Mutational analysis of a nanobody against a Bdellovibrionales four helix bundle protein

The starting design was a nanobody (VHH) that lay across the helices of a four helix bundle protein from Bdellovibrionales. All structures and outcomes described here were computed, from predictions assessed at the binding interface, rather than measured.

Target sequence: MNLEWEMSKFRTLDLAIEYYSLIERIKLPHHLREQIPRAASSVSLNLAEGNAKLSYLDKKRIYQIALGSFRESQTILKLGRVEDREVERVADHLGACLYKLTTFQVPNKQKSPSP

Starting nanobody: DVQLVESGGGLVQAGGSLRLSCAASGFTFSNYLMYWGRQAPGKGREWVSGISVRGDTAAYASSVKGRFTISRDNAKNTLYLQMNNLKPEDTALYYCVKDSLDLGSDKPNTSWEFYWGQGTQVTVSS

Computed backbone of the complex, before any changes:
């Protein structure tokens, strides 16, 4: 319905998939290497689930789970002392987009975007 | 200044095909997700398709999936929409849309607004 919402969902999922791909190629200590794929993939999986939900409250709950998984993956990267400029750039964009989805409110009135 | 100039619209019989183009300037095209949107007579604007910065991932509205193909040529700063098996309900003003997020930047764009072109008219007769 809200077309900016649709574009924001596509943008966020695309970033989450790119983030996962970047994480797959970084070097981490063995125990962190085993842990981070679950946290990182959970971002994409919960975004896809939230995108499919019909109610706003269900969407918000699932998007909050995705944000939590993202923050968990960020903590794992900090523990592994990852210093990778591209990972950091993609993560910053993804984090901002995830936060926007968790705080987005659908207006009571429908209106066209301004030109 | 950001400019998005759509072209390739026109009048076509149902079942026909058209290819829309969007010439982009005033920004680093390859850093931005791009979209097609449309507005049918008497309706609000709707999302049609989106494409990743590298052009390797795309998504479509259910009403056009399987019939429309989005693509981009980053060397030519051009976005495309191939529209096949057109139907009267595809009649609309079609817009090229630029995301606000510069994915090459170290700092996210806090505005998160989208920029829309002027549009190109597609009319599908029965």
């Amino acid at each position: 319905m809200n077309l900016e919402w649709e574009m924001s969902k596509f943008r966020t999922l695309d970033l989450a998939i790119e983030y996962y791909s970047l994480i797959e190629r970084i070097k981490l200590p063995h125990h962190l290497r085993e842990q981070i794929p679950r946290a990182a993939s959970s971002v994409s999986l919960n975004l896809a689930e939230g995108n499919a939900k019909l109610s706003y409250l269900d969407k918000k709950r699932i998007y909050q789970i995705a944000l939590g998984s993202f923050r968990e993956s960020q903590t794992i990267l900090k523990l592994g002392r990852v210093e990778d400029r591209e990972v950091e750039r993609v993560a910053d964009h993804l984090g901002a987009c995830l936060y926007k989805l968790t705080t987005f409110q659908v207006p009571n009135k429908q209106k066209s975007p301004s030109p | 200044d950001v400019q998005l100039v759509e072209s390739g619209g026109g009048l076509v019989q149902a079942g026909g095909s058209l290819r829309l183009s969007c010439a982009a300037s005033g920004f680093t095209f390859s850093n931005y997700l791009m979209y097609w949107g449309r507005q049918a007579p008497g309706k609000g604007r709707e999302w049609v398709s989106g494409i990743s910065v590298r052009g390797d991932t795309a998504a479509y509205a259910s009403s056009v999936k399987g019939r429309f193909t989005i693509s981009r040529d980053n060397a030519k700063n051009t976005l495309y929409l191939q529209m096949n098996n057109l139907k009267p309900e595809d009649t609309a003003l079609y817009y090229c849309v630029k995301d606000s997020l510069d994915l090459g930047s170290d700092k996210p764009n806090t505005s998160w607004e989208f920029y829309w072109g002027q549009g190109t008219q597609v009319t599908v007769s029965s």

Residues are numbered sequentially along each chain, not by an antibody scheme. The nanobody's Tyr35, Trp47, Ala59, Val97, Phe114 and Trp116 covered a hydrophobic patch formed by target Leu3, Met7 and Phe10. Its long CDR3 paired Asp99 with target Arg11 and extended along the target helix from Arg89 to Lys100. This design served as the first lead.

1. Asp99Trp replaced the CDR3 aspartate that formed a salt bridge with target Arg11. Basically, the mutation pushed predicted binding sharply downward. The variant could not be placed reliably on the target, plausibly because a bulky, neutral indole cannot stand in for a carboxylate beside arginine.

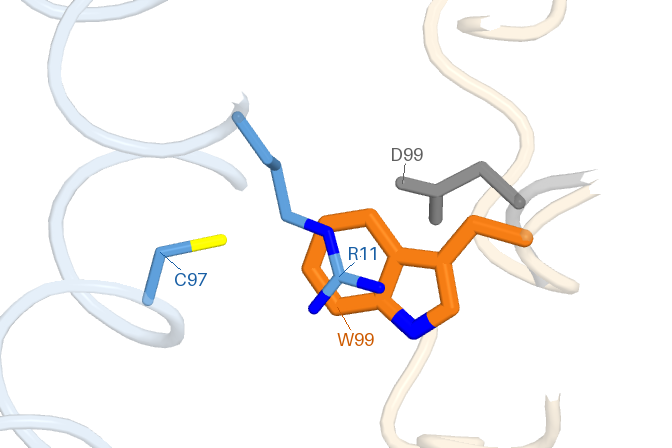
Asp99Trp laid onto the earlier pose near target Arg11 and Cys97, with the old side chain gray, the new one orange and target residues blue. Only one of the repeated predictions is pictured each time, with dashes for its possible hydrogen bonds; a bond that most other predictions lack is treated as absent in the text.

2. Arg54Lys+Gly104Lys changed a CDR2 arginine paired with target Glu18 and a CDR3 glycine that grazed target Arg89. The variant's modelled grip neither tightened nor loosened. Lys54 found no lasting partner, and Lys104 brought its positive charge close to Arg89. The Glu18 salt bridge therefore appeared dispensable, although neither mutation was kept.

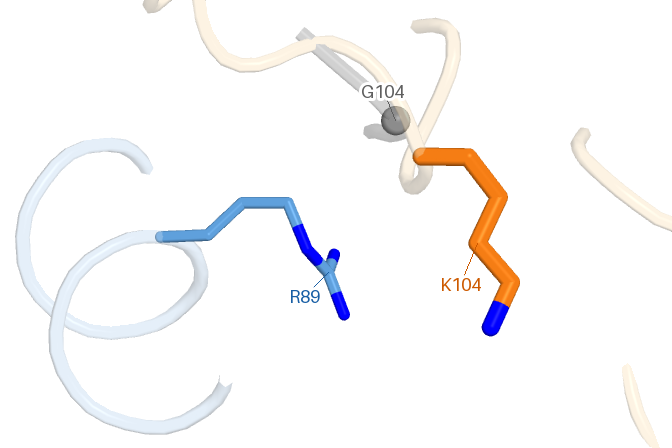
Gly104Lys beside target Arg89.

3. Gly104Glu put an acid in place of the same glycine near target Arg89. Predicted binding after this mutation remained comparable, and the lead was unchanged. Glu104 formed a salt bridge with Arg89 and binder Ser100 hydrogen-bonded to target Arg11, but binder Asp102 and Leu103 lost contacts with target His93. The gains and losses may have cancelled.

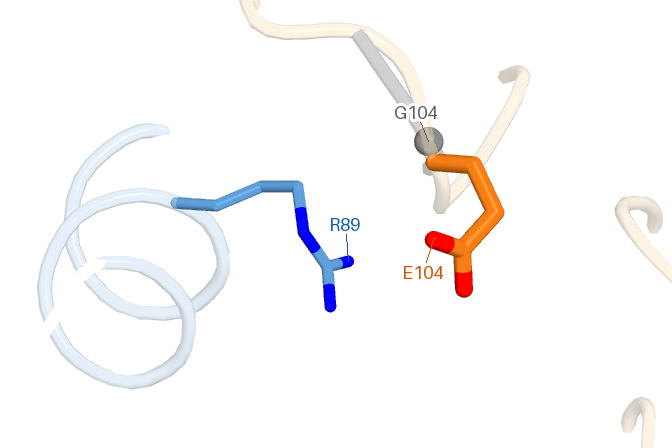
Gly104Glu beside target Arg89.

4. Ala59Pro+Leu101Ile altered a CDR2 alanine resting on target Phe10 and a CDR3 leucine lying against target Arg11 and His93. The pair drove expected binding steeply downward, and no dependable pose emerged. Proline may have distorted the CDR2 strand, or the β-branched isoleucine may have fitted poorly, but the two effects could not be separated.

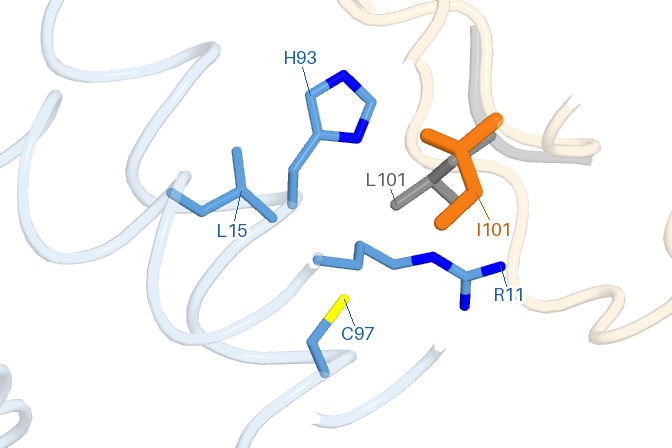
Leu101Ile with target Arg11, Leu15, His93 and Cys97.

5. Val97Leu enlarged a CDR3 side chain in contact with target Met7. The predicted grip of this variant was essentially unchanged, and valine was retained. Leu97 still met Met7, suggesting that this hydrophobic site accepted an extra carbon without benefiting from it.

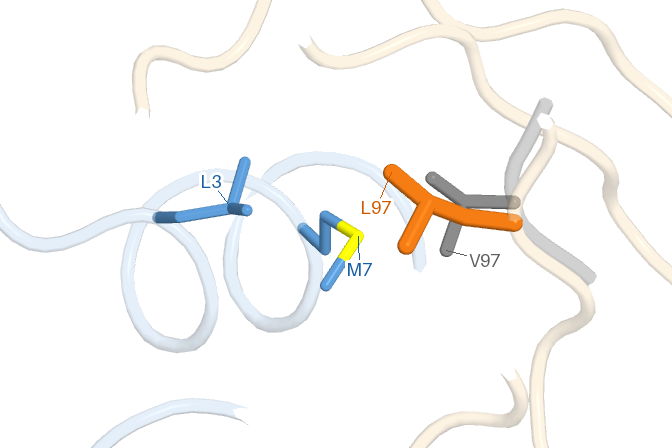
Val97Leu with target Leu3 and Met7.

6. Ser52Asn+Asp99Lys changed a CDR2 serine at the edge of target Phe10 and Asp14, together with the aspartate paired with target Arg11. Computed binding deteriorated greatly, and the nanobody had no well-defined placement. Repulsion between Lys99 and Arg11 was a likely cause, consistent with the cost of removing the acid in design 1, though Asn52 may have contributed.

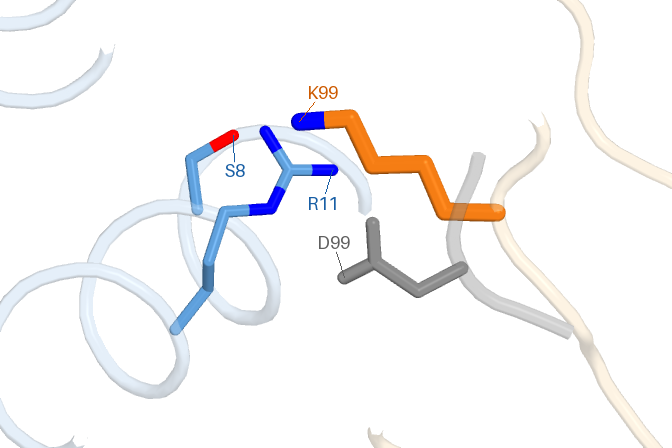
Asp99Lys laid onto the earlier pose, with target Ser8 and Arg11.

7. Leu103Val+Asn109Asp modified CDR3, where Leu103 lay against target Leu15 and His93 and Asn109 had no stable partner. Together they pushed predicted binding upward, and this design became the current lead. Val103 gave up the leucine's packing but kept its backbone hydrogen bond to target Arg89, while Asp109 formed a salt bridge with target Arg11. Added negative charge around that arginine was a plausible source of the gain, but neither mutation was tested alone.

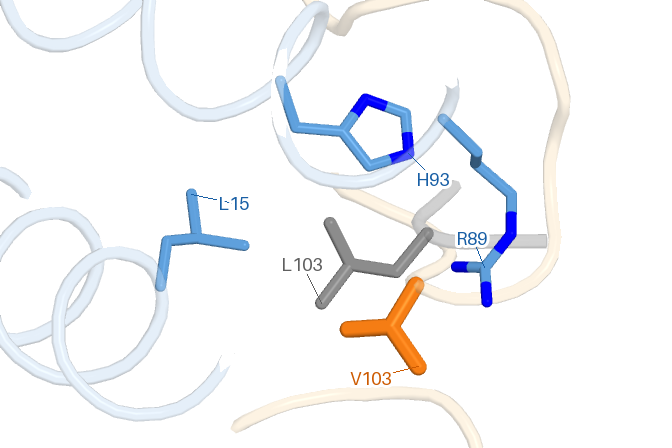
Leu103Val with target Leu15, Arg89 and His93.

8. Thr57Pro replaced a CDR2 threonine that only brushed target Phe10 and Asp14. The variant's modelled grip tightened, and Pro57 joined the current lead. The proline itself remained peripheral, but binder Ser52 gained a hydrogen bond to Asp14, while binder Thr110 lost a backbone bond to target Lys100. Because proline restricts the backbone, it may have held CDR2 in a shape that presented Ser52 to the acid.

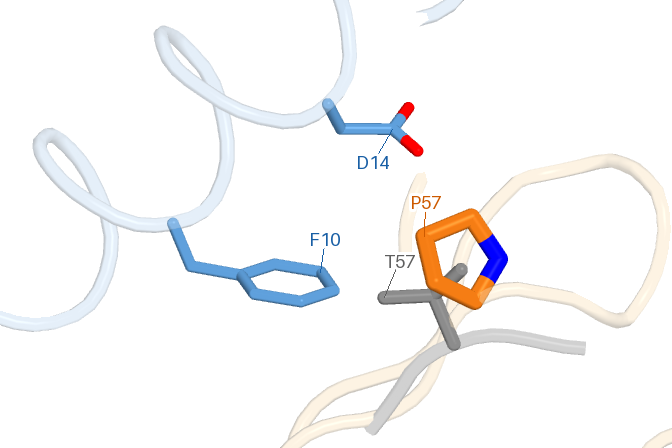
Thr57Pro with target Phe10 and Asp14.

9. Ser100Trp+Trp112Val changed a CDR3 serine hydrogen-bonded to target Arg11 and a tryptophan nestled among target Ser8, Arg11, Cys97 and Lys100. Predicted binding deteriorated severely relative to the current lead. The nanobody shifted, both new side chains met target Leu101, and binder Asp109 lost its salt bridge to Arg11. Added bulk at one position, lost bulk at the other, or both probably unseated the loop.

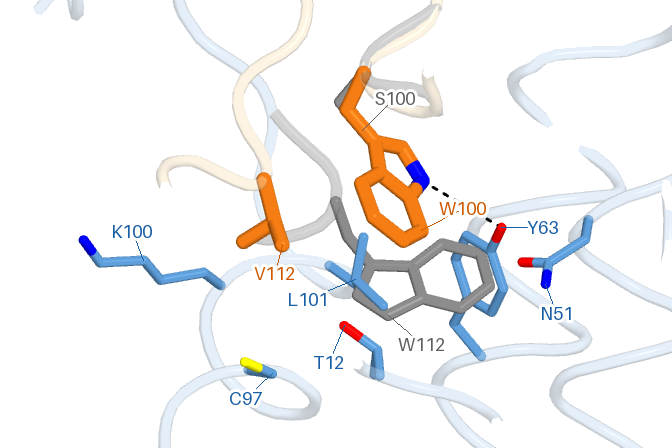
Trp112Val and Ser100Trp, with the earlier binder laid onto the new pose, among target Thr12, Asn51, Tyr63, Cys97, Lys100 and Leu101.

10. Ser52Gly+Ser105Lys removed the CDR2 hydroxyl bonded to target Asp14 and replaced a CDR3 serine whose backbone bonded to target His93. In essence, the pair moved expected binding downward. Lys105 preserved the backbone bond, but Gly52 scarcely reached Asp14. The missing hydrogen bond could account for the decline, as could a new positive charge in the vicinity of target Arg89.

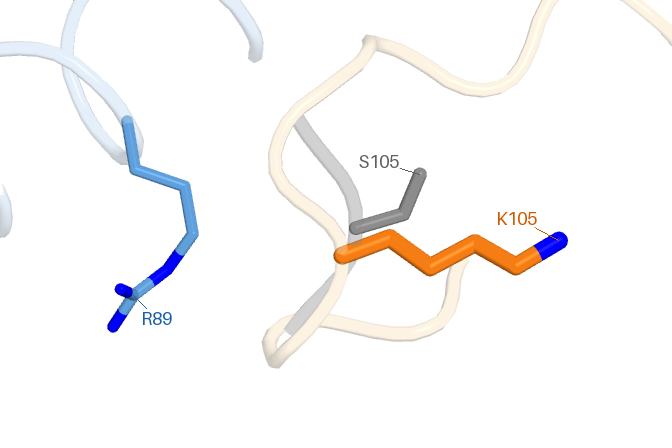
Ser105Lys with target Arg89.

11. Asp102Gln neutralized a CDR3 residue in only marginal contact with target His93. The computed grip of this variant loosened greatly. Gln102 was just as marginal, yet binder Ser52 lost its bond to target Asp14 and binder Asp109 its bridge to target Arg11. Local contacts did not explain the result, though the aspartate may have supported the loop's conformation.

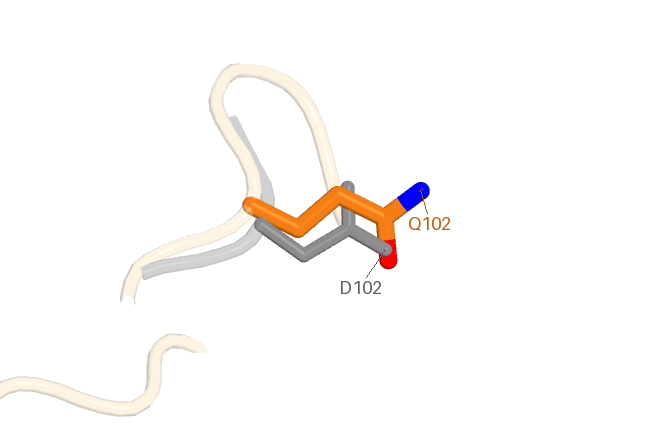
Asp102Gln, with no target residue near enough to be drawn.

12. Gly104Lys, now made alone in the current lead, replaced the glycine bordering target Arg89. Predicted binding remained comparable, and the mutation was not carried forward. The lysine hardly engaged Arg89, perhaps because its flexible side chain could turn away from the like charge.

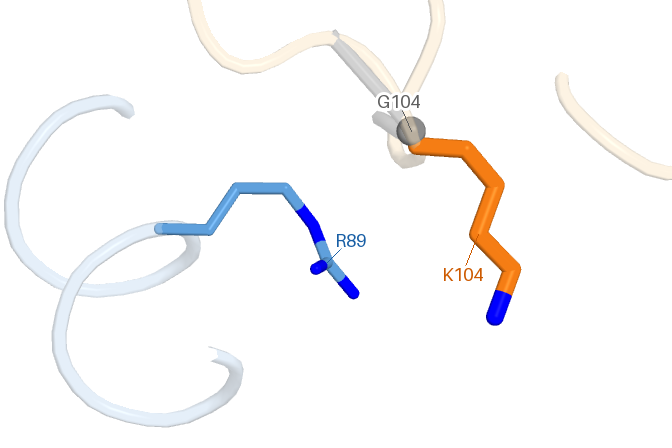
Gly104Lys near target Arg89.

13. Ser100Lys+Phe114Tyr altered the serine bonded to target Arg11 and a CDR3 phenylalanine resting on target Glu4 and Met7. Basically, the pair moved modelled binding in neither direction, so the current lead stood. Tyr114 kept the ring's packing and added hydrogen bonding to the backbone of target Glu4 and Ser8, whereas binder Lys100 lost the bond to Arg11. One change may have offset the other.

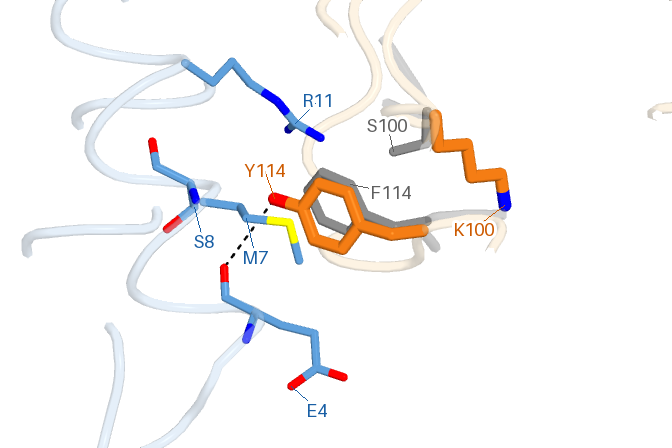
Phe114Tyr and Ser100Lys with target Glu4, Met7, Ser8 and Arg11.

14. Val97Ala shortened the valine that sat against target Met7. The variant's predicted grip loosened. Ala97 only skimmed the methionine, which, given that leucine had been tolerated, suggested that this position needed at least the hydrophobic reach of valine.

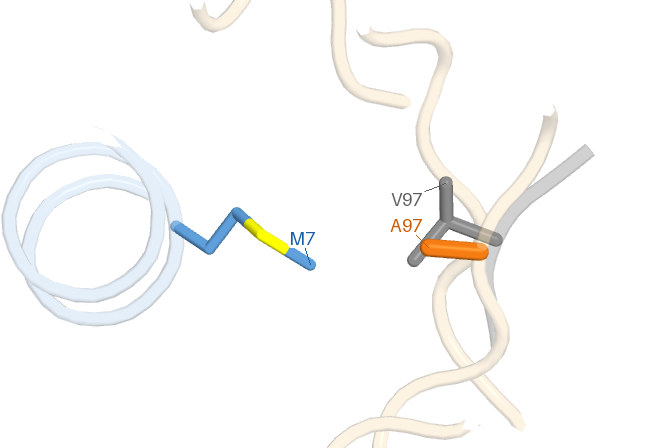
Val97Ala with target Met7.

15. Arg54Lys+Gly104Glu changed the arginine paired with target Glu18 and the glycine next to target Arg89. Computed binding improved, and both mutations entered the current lead. Lys54 made no persistent contact, while Glu104 formed a salt bridge with Arg89. That bridge had brought no net gain in design 3, so the benefit may have depended on Lys54 or on the mutations acquired since.

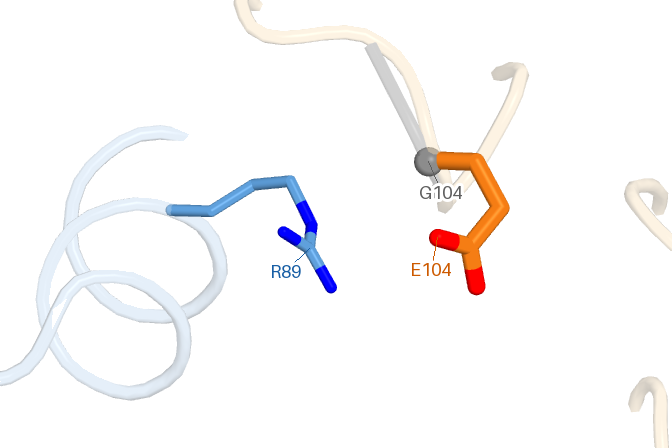
Gly104Glu near target Arg89.

The best design overall was design 15, carrying Arg54Lys+Thr57Pro+Leu103Val+Gly104Glu+Asn109Asp. Its predicted binding was far better than that of the starting nanobody, although its interface was modelled with only moderate confidence.

Final nanobody: DVQLVESGGGLVQAGGSLRLSCAASGFTFSNYLMYWGRQAPGKGREWVSGISVKGDPAAYASSVKGRFTISRDNAKNTLYLQMNNLKPEDTALYYCVKDSLDVESDKPDTSWEFYWGQGTQVTVSS

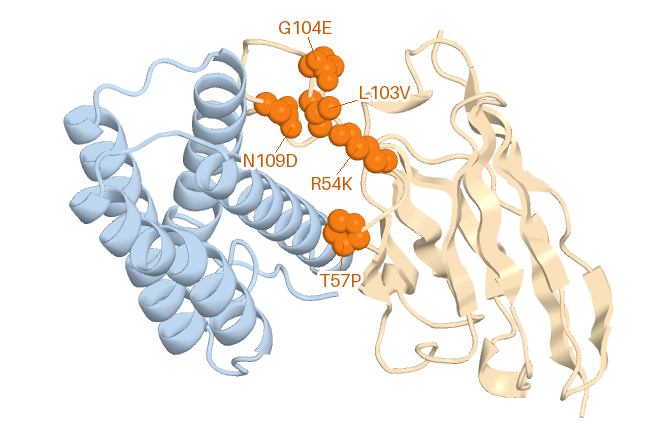
The final complex, with the target pale blue, the binder pale orange and side chains that differ from the start as orange spheres.

Taken together, the predictions favored an acidic CDR3 facing the target's arginines. Binder Asp99 and Asp109, supported by the small polar Ser100, engaged target Arg11, while binder Glu104 and Asp106 paired with target Arg89 and Arg85, respectively. They also favored hydrophobic cover for target Leu3, Met7 and Phe10, supplied by the binder's aromatic residues and by valine or leucine at position 97. The best model kept binder Leu101 and Trp112 spanning the target helices, and in CDR2 it combined Pro57 with a Ser52 hydroxyl directed at target Asp14.

The predictions argued against a bulky or positive residue at binder position 99, alanine at 97 and glutamine in place of Asp102, despite that residue's slight contact. Ala59Pro+Leu101Ile, Ser100Trp+Trp112Val and Ser52Gly+Ser105Lys were also disfavored, though these were assessed only as pairs.